# Side-chain swaps in a nanobody against a SnoaL-like domain-containing protein

The target is a SnoaL-like domain-containing protein from Hyphomicrobiales.

Target sequence: MDLPDIVNMYFDADSCNDTDALSETFAPDAVVEDEGARHQGVVAILRWWVAAKKAASYVAEPLESTVDGDKALVRAKVSGRFPGSPVTLTYSFTIKDGRIARLEIQ

Starting nanobody, numbered sequentially rather than by an antibody scheme: QWQLVESGGGLVQAGGSLRLSCTASGFDARIDVMGWYRQTAGNEREWVAFILRGGITHYADSVKGRFTISRDNAKNTVYLQMNSLKPEDTAVYYCAAWNLVLDINSWGQGTPVTVSS

The two are predicted to dock like this:
Amino acid sequence: MDLPDIVNMYFDADSCNDTDALSETFAPDAVVEDEGARHQGVVAILRWWVAAKKAASYVAEPLESTVDGDKALVRAKVSGRFPGSPVTLTYSFTIKDGRIARLEIQ
Amino acid sequence: QWQLVESGGGLVQAGGSLRLSCTASGFDARIDVMGWYRQTAGNEREWVAFILRGGITHYADSVKGRFTISRDNAKNTVYLQMNSLKPEDTAVYYCAAWNLVLDINSWGQGTPVTVSS
Repeated sequence: MDLPDIVNMYFDADSCNDTDALSETFAPDAVVEDEGARHQGVVAILRWWVAAKKAASYVAEPLESTVDGDKALVRAKVSGRFPGSPVTLTYSFTIKDGRIARLEIQ
Repeated sequence: QWQLVESGGGLVQAGGSLRLSCTASGFDARIDVMGWYRQTAGNEREWVAFILRGGITHYADSVKGRFTISRDNAKNTVYLQMNSLKPEDTAVYYCAAWNLVLDINSWGQGTPVTVSS
């Protein structure tokens, strides 16, 4: 499975629970939308990510991807301590200047 | 909650430099992120720069290349070296600190910076 380098870096940082590396994948004013909530800016994104790891201890495994221009859609198997685990979610990345400008998880 | 005390603000001519510092005290929790925000009259507070405990830095586009953030984890202190200052950098600068695991943060009272032409 061929992913853009920055998307690979995201999943690698996520799997290693590496907060510094995760922060580097995002543009400074990036936006994450997850579970109907919007997190704008790297600090808000880090708070969201740490909270999700603390709550669910989830592991996200990319299964397949579609890349079109500056967008990458990744279907990932997400397993963890939450009802309905495992679940397949779609990670929709928008990439700008080699950084994630937007991530939506559905 | 930490008490954050900023220092280093003041009046400076365009092209000049200032170094802000901010020390956190009064709370026994690890500081995961420290940073600086600024606010001009009539506008919302905007972020300027922040630094993670591991040393990774992030800068707003408007200050990149001119400002440098650093921290001393042993002293719970963050610094902002502001070079090549412009009149549009005039603002009240606020220090902030976060513990991401406990989801708590603190803000300083602000230090005014005025850059004259």

All structures and outcomes here are computed predictions, unverified by measurement.

## Variant 1

Problem: After Gly54Asn + Asp103Arg, in CDR2 and CDR3 respectively, does the binder attach better than the starting sequence?

Solution: No, it is predicted to attach less well. Neither version can be placed reliably on the target, so contacts offer no explanation, and neither swap can be blamed alone. The start remains the parent sequence.

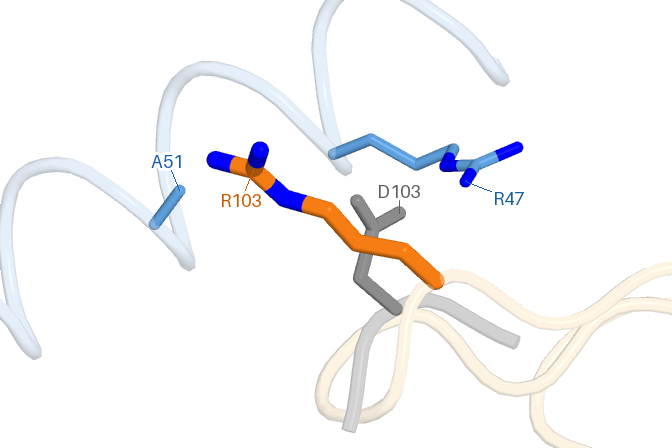
Asp103Arg is shown with the old side chain in gray, the new one in orange, and target Arg47 and Ala51 in blue. Here and below, any dashes link polar atoms that lie close in one sampled model; the description keeps to bonds found in a majority of the models.

## Variant 2

Problem: What is the expected effect on binding of Tyr59His, in CDR2?

Solution: It is expected to have essentially no effect. The ring becomes smaller and more polar, but the binder's placement is uncertain with either residue. The parent sequence is unchanged.

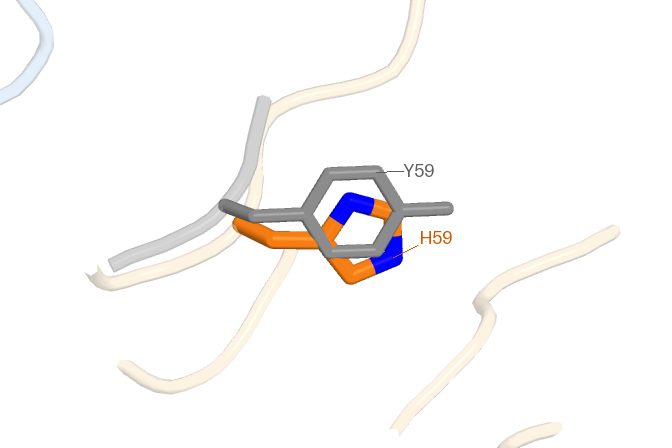
Tyr59His is shown with no target residue near enough to draw.

## Variant 3

Problem: Would Asp103Tyr, in CDR3, be preferred over the parent sequence for engaging the target?

Solution: No, the parent sequence is predicted to bind better and stays. Losing the negative charge or adding bulk may be costly, but neither complex is modelled firmly enough to show why.

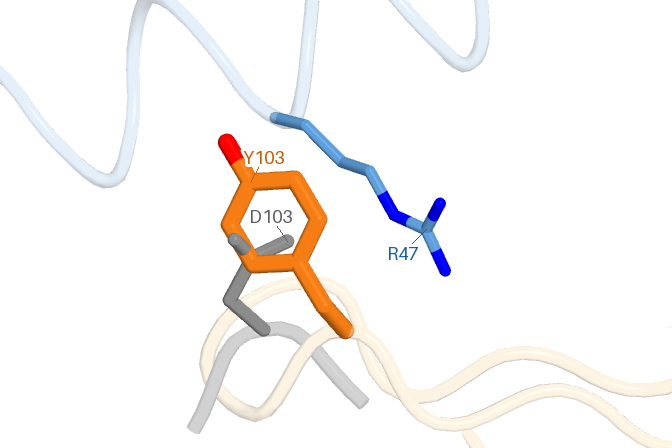
Asp103Tyr is shown beside target Arg47.

## Variant 4

Problem: Does the binder attach better after Val33Ile, in CDR1?

Solution: Yes, it is predicted to attach better. The previously uncertain binder now takes a well-defined position, with its Ile33 against Val43 on a target helix. The extra carbon probably improves the reach to this nonpolar side chain. Val33Ile joins the parent sequence.

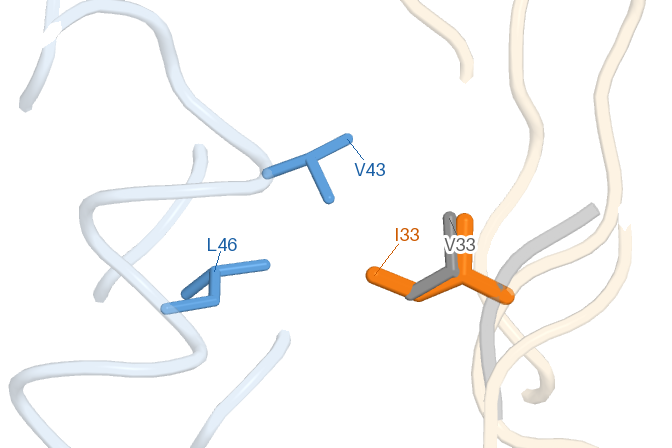
Val33Ile is shown with target Val43 and Leu46.

## Variant 5

Problem: How is Ile56Thr + His58Tyr, both in CDR2, expected to affect binding?

Solution: Binding is expected to stay about the same. Binder Ile56 rests against target Asp20 and Glu24, whereas Thr56 hydrogen-bonds to both, adds a backbone bond to Asp20 and still leans on Glu24. Binder Tyr58 keeps the histidine's contacts with target Ser23 and Val42, including the hydrogen bond to Ser23, and also reaches that serine's backbone and Pro28. Binder Phe50, however, loses target Val42.

The new hydrogen bonds may only repay the cost of taking polar groups out of water, or the swaps may offset each other. Neither is kept.

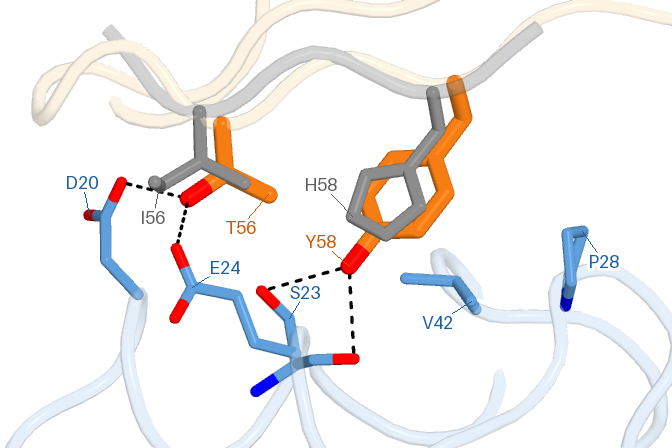
Ile56Thr + His58Tyr is shown with target Asp20, Ser23, Glu24, Pro28 and Val42.

## Variant 6

Problem: Would Leu52Arg + Val101Met, in CDR2 and CDR3 respectively, be preferred over the parent sequence?

Solution: No, the parent sequence is predicted to bind far better and is retained. Its Leu52 lies against target Thr19, Asp20 and Leu46, and its Val101 backbone hydrogen-bonds to target Lys54. The variant has no dependable placement. A long, charged arginine may disrupt the leucine's packing, though the two swaps are not separated here.

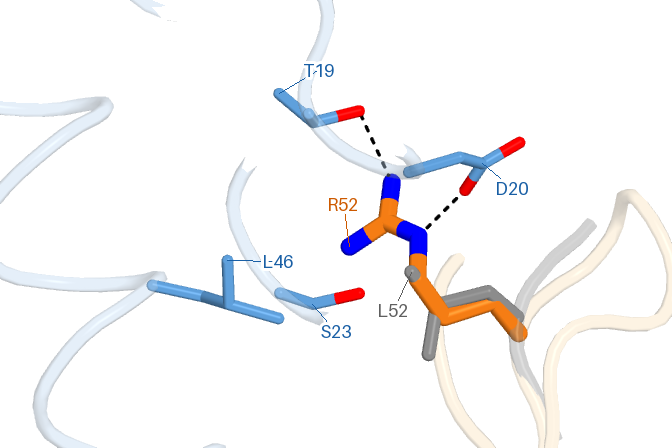
Leu52Arg is shown with target Thr19, Asp20, Ser23 and Leu46.

## Variant 7

Problem: After Phe50Lys, in CDR2, does the binder attach better than before?

Solution: No, it is predicted to attach far less well. Binder Phe50 covers target Val42 and Val43, while with lysine no clear binding arrangement emerges. The two valines probably make poor neighbors for a charge. The swap is dropped.

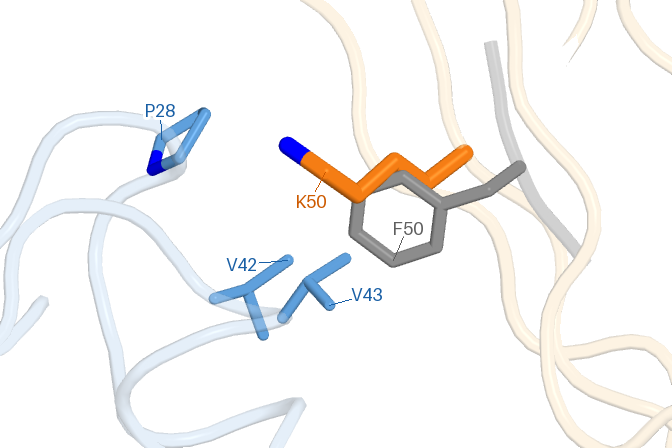
Phe50Lys is shown with target Pro28, Val42 and Val43.

## Variant 8

Problem: What is the expected effect of Phe50Val, at the same CDR2 position?

Solution: It is expected to enhance binding greatly. Where the ring meets target Val42 and Val43, binder Val50 only grazes Val43, and binder Gly54 loses its backbone hydrogen bond to target Asp20. These losses do not explain the gain. Possibly a smaller side chain relieves crowding while staying nonpolar. Phe50Val is carried forward.

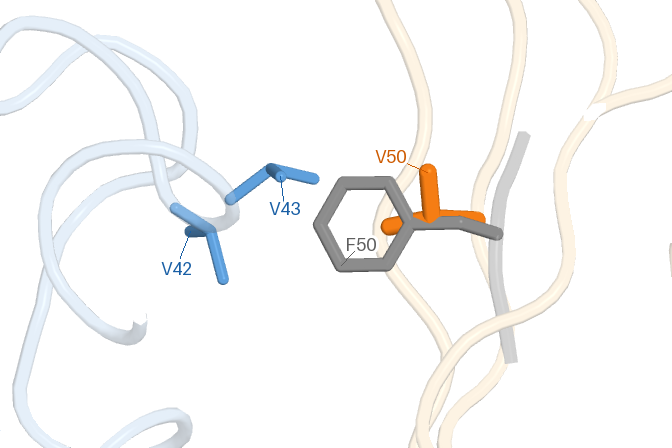
Phe50Val is shown with target Val42 and Val43.

## Variant 9

Problem: Would Ile56Val, in CDR2, engage the target better than the parent sequence?

Solution: Yes, it is predicted to bind better. Both side chains sit against target Asp20 and Glu24, and the backbone of binder Gly54 regains its hydrogen bond to Asp20. Trimming one carbon may let the loop settle more comfortably against the helix. Ile56Val enters the parent sequence.

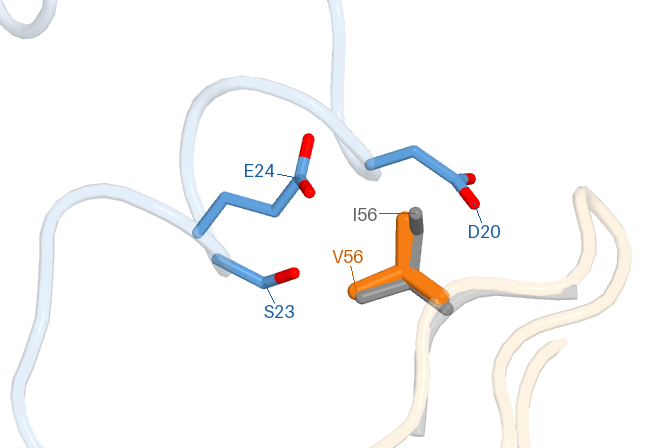
Ile56Val is shown with target Asp20, Ser23 and Glu24.

## Variant 10

Problem: Does Leu52Asn, in CDR2, make the binder attach better?

Solution: No, it is predicted to attach less well. The leucine's packing against target Thr19, Asp20 and Leu46 gives way to hydrogen bonds with Asp20 and Ser23. Binder His58 shifts its hydrogen bond from target Ser23 to the Phe26 backbone and gains contact with Pro28. The polar bonds apparently cannot replace the nonpolar fit, and leucine stays.

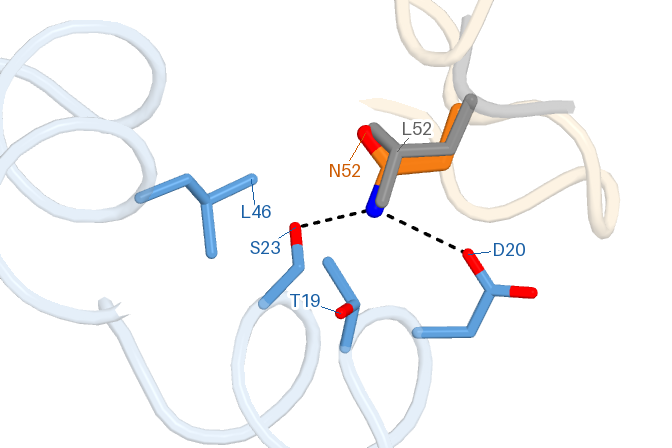
Leu52Asn is shown with target Thr19, Asp20, Ser23 and Leu46.

## Variant 11

Problem: What is Gly54His, in CDR2, expected to do to binding?

Solution: It is expected to make little difference. The glycine's backbone hydrogen bond to target Asp20 is replaced by histidine packing against the same residue. This suggests an even trade, or a bond that matters little. The parent sequence keeps glycine.

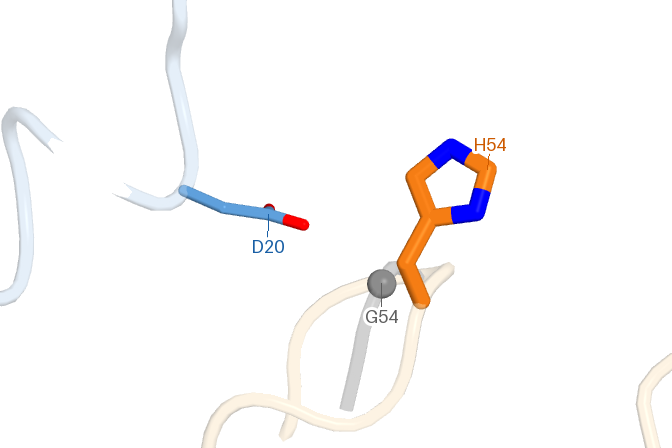
Gly54His is shown beside target Asp20.

## Variant 12

Problem: Would Ile33Thr, in CDR1, be preferred over the parent sequence?

Solution: No, the parent sequence is predicted to bind far better. Its Ile33 touches target Val43, whereas the smaller, polar threonine makes no lasting target contact. Binder Gly55 gains a backbone hydrogen bond to target Asp20, seemingly poor compensation for the lost hydrophobic contact. Isoleucine is retained.

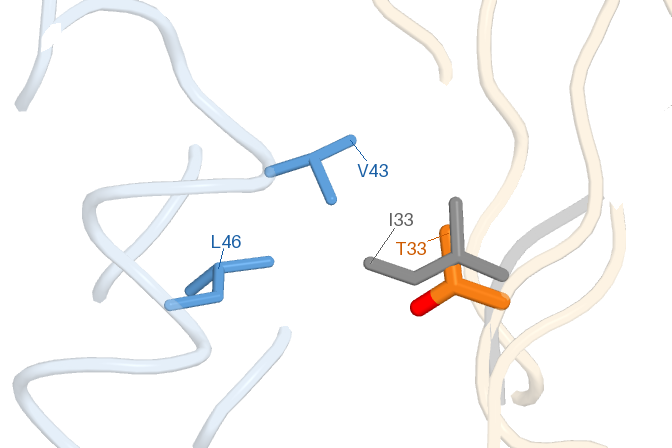
Ile33Thr is shown with target Val43 and Leu46.

## Variant 13

Problem: After Val56Lys, in CDR2, does the binder attach better?

Solution: No, it is predicted to attach far less well. Lysine keeps the valine's contacts with target Asp20 and Glu24 and adds a salt bridge to Glu24, while binder Gly54 loses its backbone bond to Asp20. Other variants lose that bond without harm, so the contacts leave the drop unexplained. Confining a long, charged side chain may cost more than the bridge returns. Valine stays.

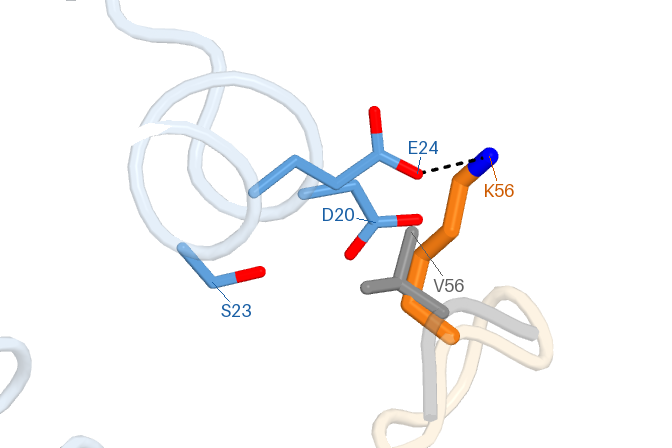
Val56Lys is shown with target Asp20, Ser23 and Glu24.

## Variant 14

Problem: What is the expected effect of Leu100Gln + Asp103Lys, both in CDR3?

Solution: The pair is expected to diminish binding greatly. In the parent sequence, Leu100 nestles against target Leu46, Arg47 and Val50, and binder Asp103 forms a salt bridge with Arg47. The variant cannot be positioned with confidence. Glutamine may spoil the packing and lysine may repel the arginine, but their shares are unknown. Both are discarded.

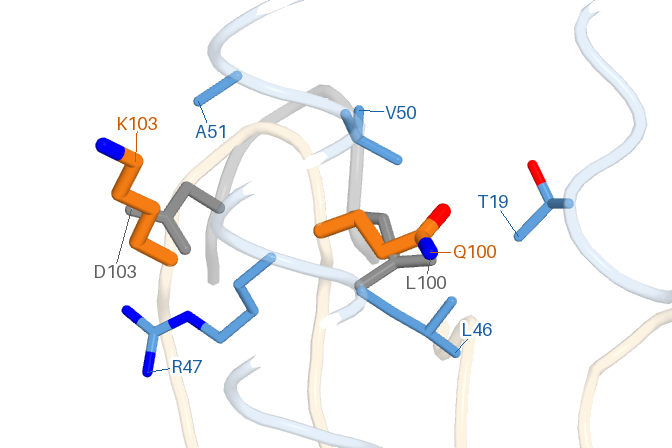
Leu100Gln + Asp103Lys is shown with target Thr19, Leu46, Arg47, Val50 and Ala51.

## Variant 15

Problem: Would Leu52Lys, in CDR2, be favored over the parent sequence?

Solution: No, the parent sequence is predicted to bind far better and stands. Its Leu52 contacts target Thr19, Asp20 and Leu46, whereas lysine leaves the binder without a reliable placement. Together with the asparagine and arginine variants, this suggests that the site needs nonpolar packing despite the nearby acid.

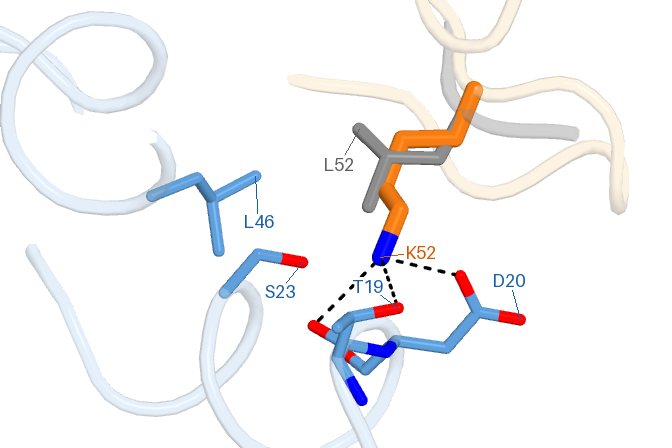
Leu52Lys is shown with target Thr19, Asp20, Ser23 and Leu46.

## Variant 16

Problem: Does the binder attach better after His58Phe + Val101Leu, in CDR2 and CDR3 respectively?

Solution: Yes, it is predicted to attach better. Binder Phe58 gives up the histidine's hydrogen bond to target Ser23, still lies against Ser23 and Val42, and adds Pro28. Binder Leu101 preserves the valine's backbone bond to target Lys54. Elsewhere, binder Leu52 loses target Thr19, and binder Gly54 loses its bond to target Asp20.

A nonpolar ring plausibly suits the target's proline and valine, but neither swap is tested alone, so neither takes the credit. Both are carried forward.

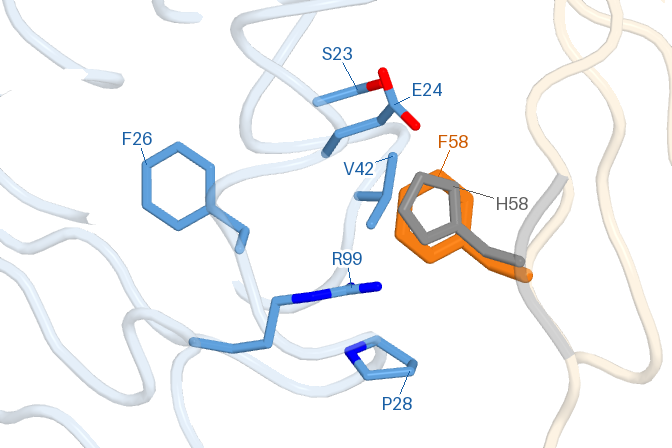
His58Phe is shown with target Ser23, Glu24, Phe26, Pro28, Val42 and Arg99.

## Variant 17

Problem: How is Asp103Trp, in CDR3, expected to affect binding?

Solution: It is expected to diminish binding. The salt bridge to target Arg47 is replaced by packing against Arg47 and Ala51. Binder Trp98 also comes to rest on that arginine, and binder Asn105 hydrogen-bonds to it. The charge pair seems worth more than these additions, consistent with every other variant that removes the aspartate. The swap is not kept.

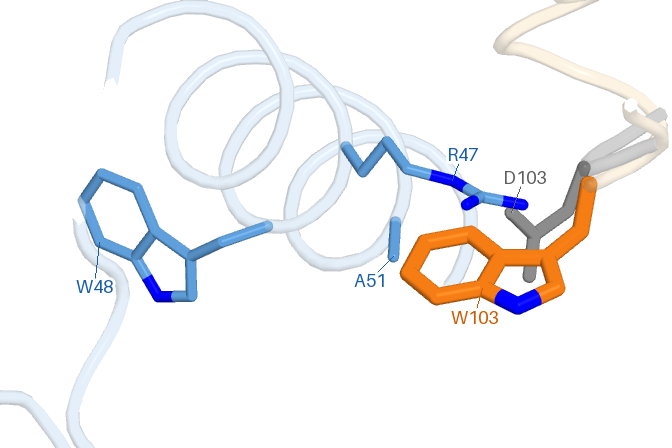
Asp103Trp is shown with target Arg47, Trp48 and Ala51.

## The resulting design

The best design overall carries Val33Ile + Phe50Val + Ile56Val + His58Phe + Val101Leu. It has a confidently modelled interface and is predicted to bind far better than the start.

Final sequence: QWQLVESGGGLVQAGGSLRLSCTASGFDARIDIMGWYRQTAGNEREWVAVILRGGVTFYADSVKGRFTISRDNAKNTVYLQMNSLKPEDTAVYYCAAWNLLLDINSWGQGTPVTVSS

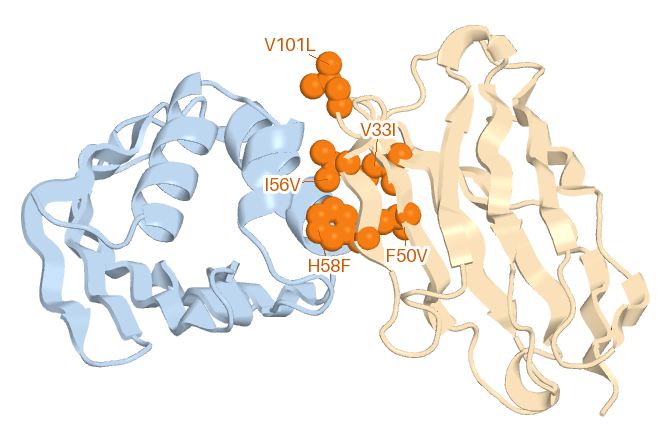
The whole final complex is shown with the target in pale blue, the binder in pale orange, and side chains that differ from the start as orange spheres.

## What this target wants from a binder

The predictions favor nonpolar side chains against a mostly helical surface. Binder Ile33 and Trp98 meet target Val43, binder Leu52 meets target Asp20 and Leu46, and binder Leu100 covers target Leu46, Arg47 and Val50. The binder's Phe58 and framework Trp47 both contact target Pro28. The two tryptophans are never varied, and positions 58, 100 and 101 change only in paired swaps, so their preferences are less certain.

At binder positions 50 and 56, compact valine is favored over the larger residues tried. Two polar links complete the modelled interface: binder Asp103 pairs with target Arg47, and the binder backbone at 101 bonds to target Lys54.

The predictions argue against polar replacements at binder positions 33 and 52, lysine at 50, 52 or 56, and giving up the acid at 103. They favor a well-sized nonpolar fit over extra hydrogen bonds or positive charges placed beside the target's Asp20 and Glu24.